Client: What is the target, and where does the binder sit?

Consultant: It is the small subunit of ribulose bisphosphate carboxylase from Cyanidioschyzon merolae. The site spans strands and loops, mixing hydrophobic and acidic side chains.

Client: The target sequence is: MRVTQGTFCYLPDLTDEQIRKQIQYAINQGWAVSVEYTDDPHPRNSYWEMWGLPLFDVKDPATIMFEVQECRKQFPNHYIKVLAFNSTKGIESTALSFIVNRPANEPGFVLRRIESNDRVQRYQIHSYATEKPEGSRY

The starting minibinder, our first template, is: DSEIARFLLENASEEFLYHFFKRAEMFRELMKNASPEEREKALSWLRFELRRLVRAFPELFRKFGGKSLSQIVEMLVRIVKYIVFHQ

Backbone model:
């Protein structure tokens, strides 16, 4: 499971009010904002599909919330995230990233048993996305 | 026409090329009627995205040895500029 920069990781379910507050924080920092989506949240999928263009110099969180809601309408069964990046030359890095949509029927986690040669059992937590879906991009 | 452009055509997967050209098209859109300030922001975004892309395909860029991440990103930026401005 990937943890990104910022005040929230993408795992907590945020209300729209909490999402708006996070967007306002990014706006106040002068960060650029983009919306991304995927049907495969596997940690190895480090580049999601882009919803529209990155947005620079946004003044009103409603602009970003509109894009989020339009993306939700078109991809209601996808993971959707908001990503803010610091565009300062020499930094150019993710400043924060958080989830704004999850599929209604999310498979959750699977414990995968790994047996060693000496019969010691180990467990890994695997999200649904740790298995390659048919048509995988990898 | 550069060495890395030929390298990518000969070695990159369809998945890499899809994401690479997607970002080139987004850069084209950002550059339309862009002020000098907006162009600089678009370049900053492009470097950010290309760095993410290179890190996501380490097997590919291991074959293109002898270059730092920053060098590879700048070579890719030049390719994107060529694609966008020399259609």
């Amino acid at each position: 499971m990937r943890v990104t920069q910022g005040t929230f990781c993408y795992l907590p379910d945020l209300t729209d009010e909490q999402i708006r507050k996070q967007i306002q924080y990014a706006i106040n920092q002068g960060w650029a904002v983009s919306v991304e989506y995927t049907d495969d949240p596997h940690p190895r999928n480090s580049y999601w599909e882009m919803w529209g263009l990155p947005l620079f110099d946004v003044k009103d969180p409603a602009t970003i919330m509109f894009e989020v809601q339009e993306c939700r309408k078109q991809f209601p069964n996808h993971y959707i995230k908001v990503l803010a990046f610091n565009s300062t030359k020499g930094i150019e890095s993710t400043a924060l990233s958080f989830i704004v949509n999850r599929p209604a029927n999310e498979p959750g986690f699977v414990l995968r048993r790994i047996e060693s040669n000496d019969r010691v059992q180990r467990y890994q937590i695997h999200s649904y996305a740790t298995e390659k879906p048919e048509g995988s991009r990898y | 026409d550069s060495e890395i452009a030929r390298f990518l055509l000969e070695n990159a997967s369809e998945e890499f090329l899809y994401h690479f050209f997607k970002r080139a098209e987004m850069f084209r859109e950002l550059m339309k009627n862009a002020s000098p300030e907006e162009r600089e922001k678009a370049l900053s975004w492009l470097r950010f995205e290309l760095r993410r892309l290179v890190r996501a395909f380490p097997e590919l860029f291991r074959k293109f040895g002898g270059k730092s991440l920053s060098q590879i990103v700048e070579m890719l930026v030049r390719i994107v500029k060529y694609i966008v401005f020399h259609q």

Consultant: All structures and binding outcomes here are computed, not measured. Mutations are always in the binder, and the template is the best design so far.

Client: What does E15->D + R47->Y + F48->D do?

Consultant: Predicted affinity falls sharply, and no reliable pose emerges. In the template, E15 hydrogen-bonds to target Y47, R47 pairs with target E92, and F48 covers a strand patch including target L83 and F85. Putting charge on that hydrophobic patch is probably costly, but the three effects cannot be separated.

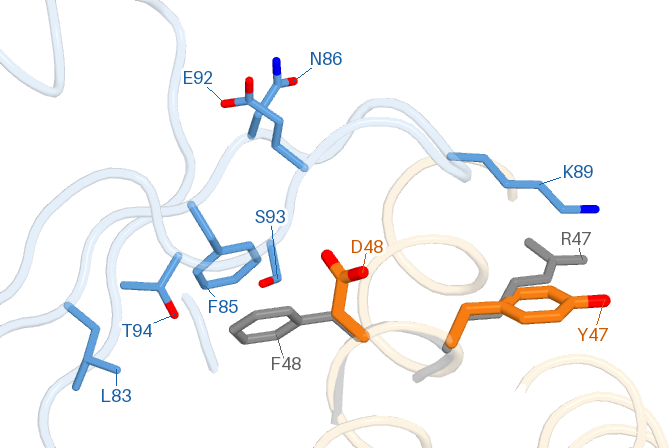
F48->D and R47->Y, old side chains gray and new orange, with target residues including L83, F85 and E92 in blue. Dashes in these pictures mark polar contacts in a single prediction; some don't hold up in repeat predictions, and the text doesn't count them.

Client: And F48->H alone?

Consultant: Predicted affinity falls slightly. Histidine still touches target F85 and S93 and hydrogen-bonds to T94 and the E92 backbone, but loses L83. A polar ring seems only a partial substitute for phenylalanine.

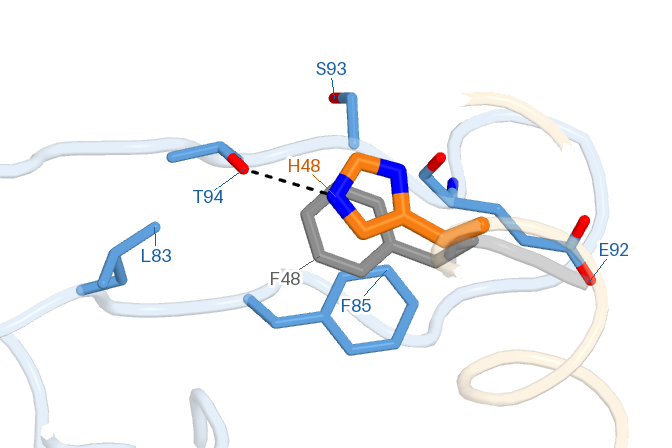
F48->H beside target L83, F85, E92, S93 and T94.

Client: What about L30->S?

Consultant: There is a large fall in predicted affinity. Leucine, on helix 2, rests against target L53, P54 and F56, whereas the mutant cannot be placed with confidence. Serine is probably too small and polar for that hydrophobic loop.

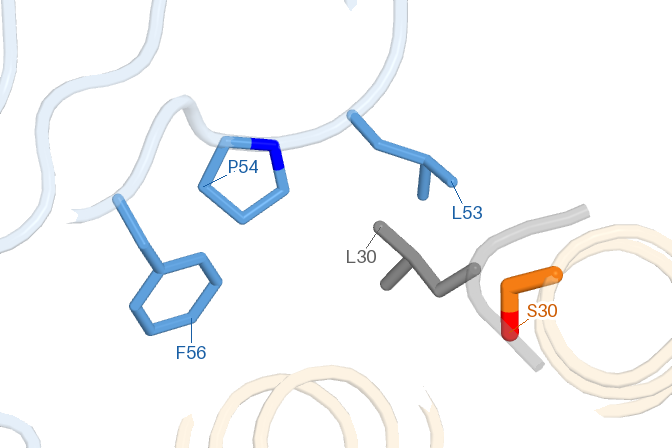
L30->S beside target L53, P54 and F56.

Client: S44->H?

Consultant: Predicted affinity holds about level. This helix 3 position trades target S87 for K89 and keeps its hydrogen bond to target E92, suggesting room for another polar side chain.

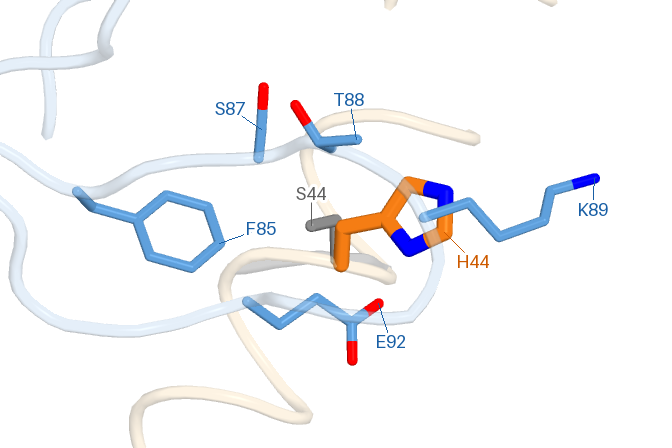
S44->H near target S87, K89 and E92.

Client: How does R52->K + F57->Y + K67->Y fare?

Consultant: Predicted affinity barely moves. Binder position 52 gives up a salt bridge to target E36 and lies against target Y47, which binder position 57 leaves. Position 67 has no lasting contact either way. The bridge appears dispensable in this combination.

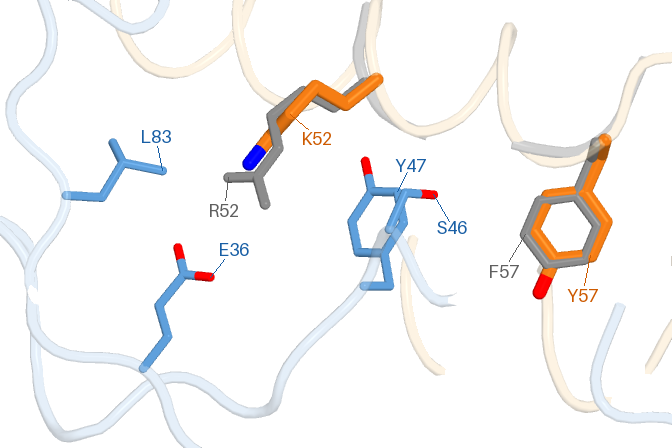
R52->K and F57->Y near target E36, S46 and Y47.

Client: And S44->R + W45->E + R47->K?

Consultant: Predicted affinity falls steeply, leaving no trustworthy pose. The template's S44 and R47 engage target E92, while its W45 lies against target P54, F56 and F85. Replacing that large ring with an acid is a plausible cause, though no mutant isolates it.

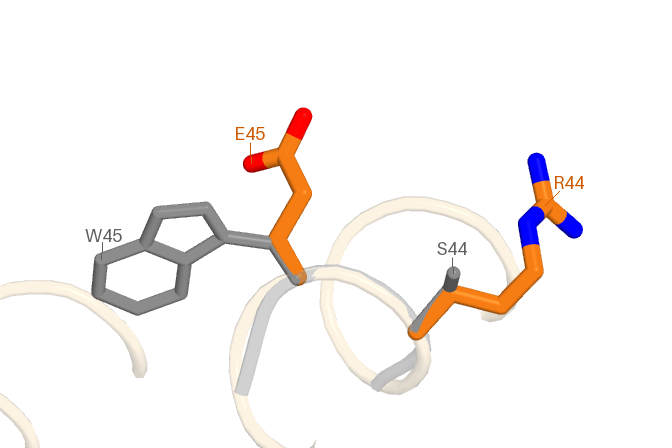
S44->R and W45->E, with the old binder overlaid on the new pose.

Client: Y18->H?

Consultant: Predicted affinity is essentially unchanged. Tyrosine on helix 2 hydrogen-bonds to target E49, which histidine only grazes, so that bond seems to contribute little here.

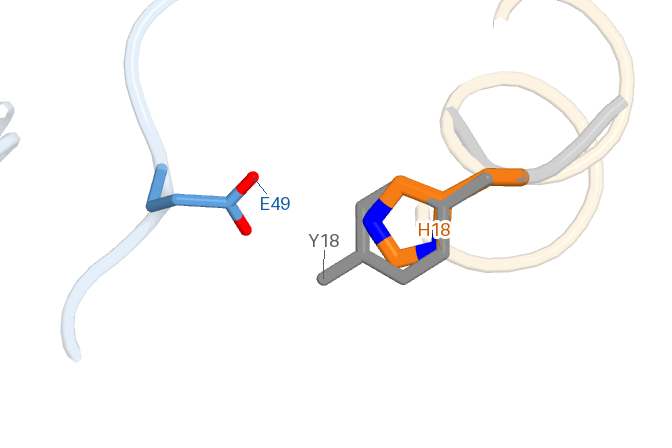
Y18->H beside target E49.

Client: What happens with A56->L?

Consultant: Predicted affinity falls. Both side chains touch target Y47, but farther along helix 3, binder S44 loses contacts with target S87 and E92. The added bulk may shift how the helix sits.

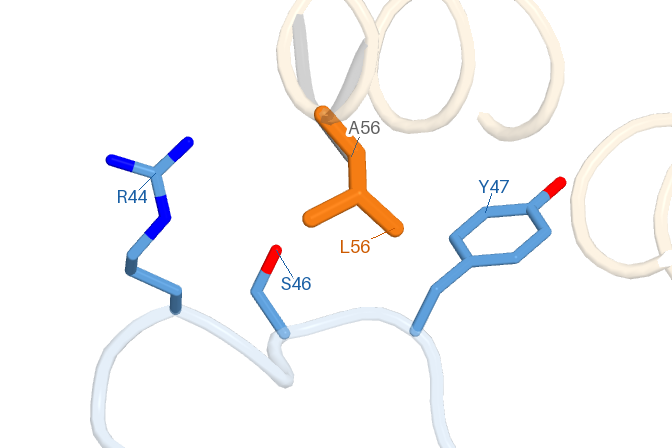
A56->L near target R44, S46 and Y47, with the old binder overlaid on the new pose.

Client: And Y18->M + R23->V + A56->V?

Consultant: A slight fall in predicted affinity follows. Binder M18 lacks tyrosine's contact with target E49, and position 23 remains peripheral. Binder V56 still touches target Y47, but binder F57 no longer does. No single mutation can be blamed.

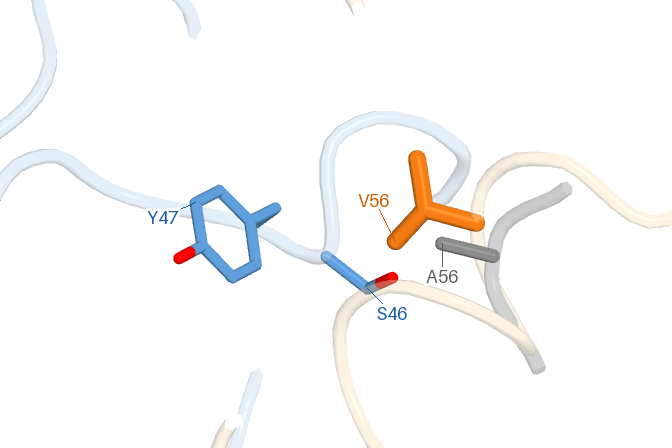
A56->V beside target S46 and Y47.

Client: M26->I?

Consultant: Predicted affinity falls. Either side chain meets target M50 and L53, so the local contacts do not explain it. Binder Y18 loses target E49, hinting that branched isoleucine seats helix 2 differently from flexible methionine.

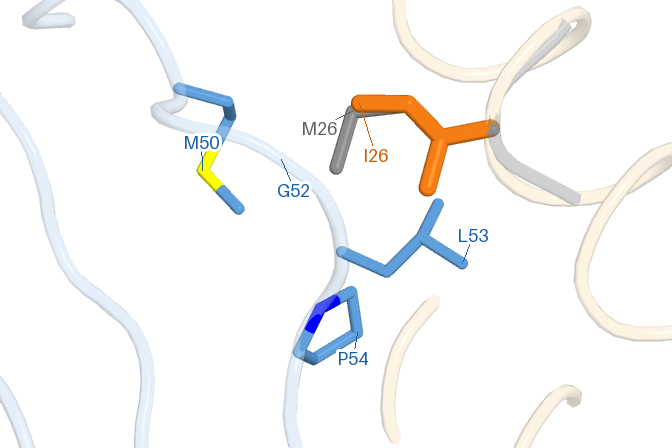
M26->I near target M50 and L53.

Client: What does E15->R give?

Consultant: Predicted affinity rises slightly, and this mutant replaces the starting design as the template. On helix 2, glutamate's hydrogen bond to target Y47 gives way to arginine's with target N45. Binder R23 also gains target Y47 and M50, so the benefit may be partly indirect.

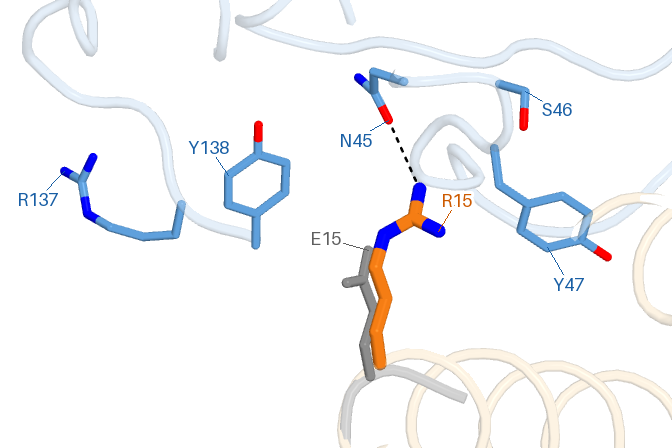
E15->R near target N45, S46 and Y47.

Client: How about Y18->H + E38->R + R55->Q?

Consultant: Predicted affinity rises, and all three join the template. Binder position 38, previously without a stable partner, now reaches from helix 3 to lie against target F56 and form a salt bridge with target D57. Binder H18 keeps the bond to target E49, and position 55 stays unengaged. Arginine suits an aromatic and acidic patch, but its share is not isolated.

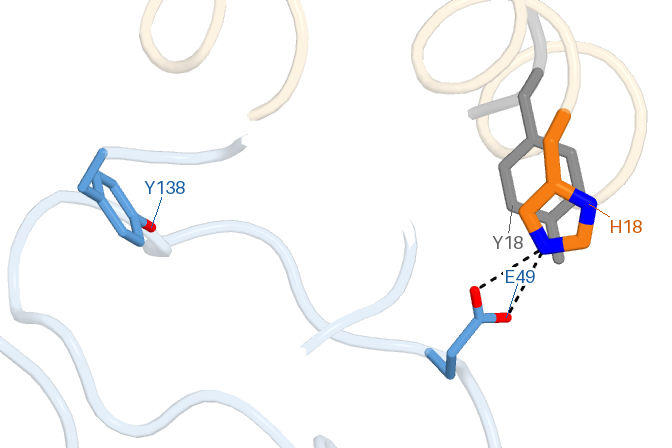
Y18->H near target E49 and Y138.

Client: R23->I?

Consultant: Predicted affinity rises, so the template takes this mutation too. Arginine's hydrogen bonds to target Y47 and the W48 backbone vanish, and isoleucine merely brushes Y47. However, binder K22 gains a salt bridge to target E49, and binder E49 settles against target Y47. The shorter side chain may let other residues fit better.

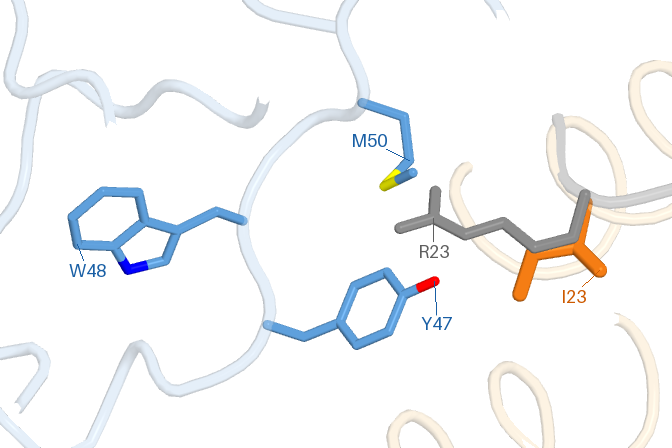
R23->I near target Y47, W48 and M50.

Client: And R15->T + W45->R + A56->Y?

Consultant: Predicted affinity falls a long way. Binder T15 loses the bonds to target N45 and Y47. Binder R45 bonds to target S34 but loses F56 and brings charge against P54 and F85. Binder Y56 adds bonds to target R44 and N45, yet the new contacts evidently do not compensate. Any of the three could contribute.

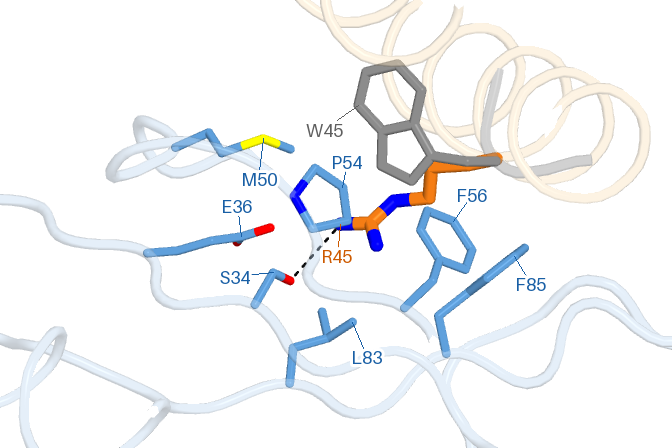
W45->R near target S34, P54, F56 and F85.

Client: K41->D?

Consultant: Predicted affinity stays about the same, and the template keeps lysine. Contact with target F56 survives, while a salt bridge to target D57 becomes a pairing of like charges. Perhaps binder R38, which also reaches D57, cushions the change.

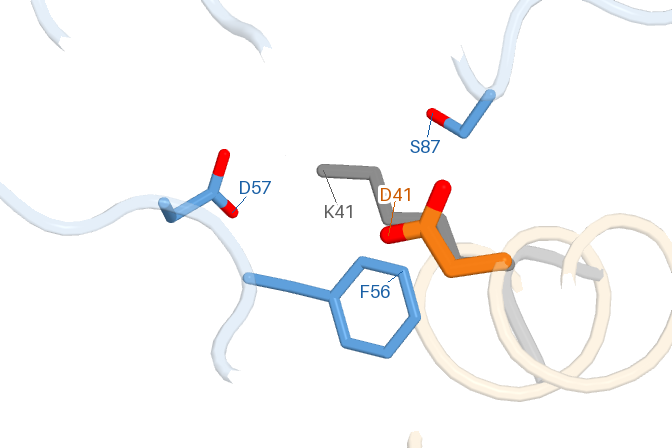
K41->D beside target F56 and D57.

Client: What about A56->L on this template?

Consultant: Predicted affinity falls sharply. Like alanine, leucine only skims target S46 and Y47, but binder R15 loses its bond to the target Y47 backbone, and binder H18 loosens against target E49. Again, bulk here may disturb contacts elsewhere.

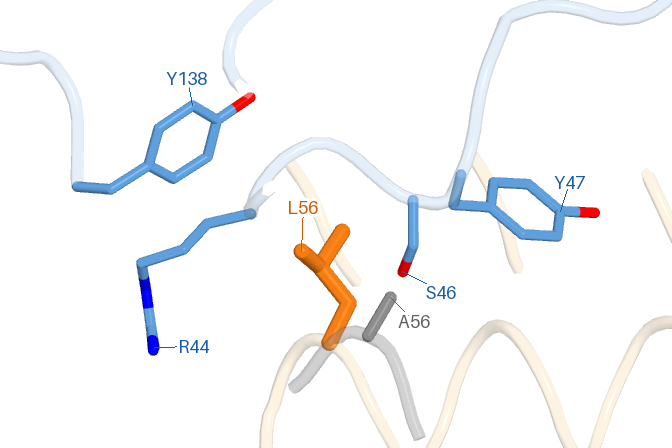
A56->L near target R44, S46, Y47 and Y138.

Client: Which design is best overall?

Consultant: The one carrying E15->R + Y18->H + R23->I + E38->R + R55->Q, with a confidently modelled interface and predicted affinity far above the start. Its sequence is: DSEIARFLLENASERFLHHFFKIAEMFRELMKNASPERREKALSWLRFELRRLVQAFPELFRKFGGKSLSQIVEMLVRIVKYIVFHQ

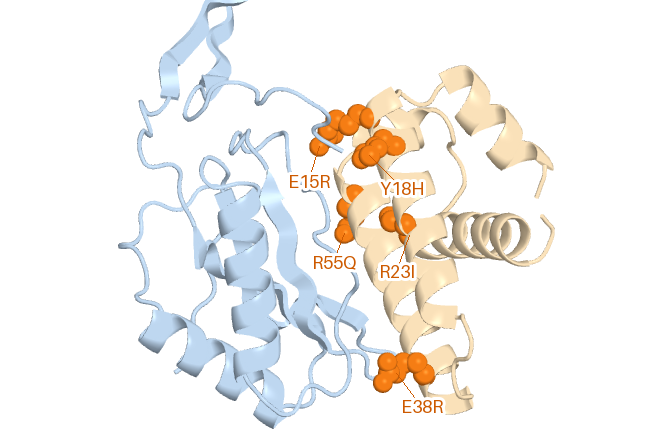
The final complex, target pale blue and binder pale orange, with mutated side chains as orange spheres.

Client: So what does this target want from a binder?

Consultant: The predictions favor a hydrophobic center: binder M26 and L30 on the target's loop around L53, and aromatic W45 and F48 across target P54, F56, L83 and F85. Around it, they favor arginines at binder 15 and 38, reaching target N45 and D57, though the latter appears only in combination. Isoleucine is preferred to arginine at binder 23, while 18, 41 and 44 tolerate some polar replacements. They argue against polar or charged side chains in the center, isoleucine at binder 26, and bulk at binder 56, where alanine fares best.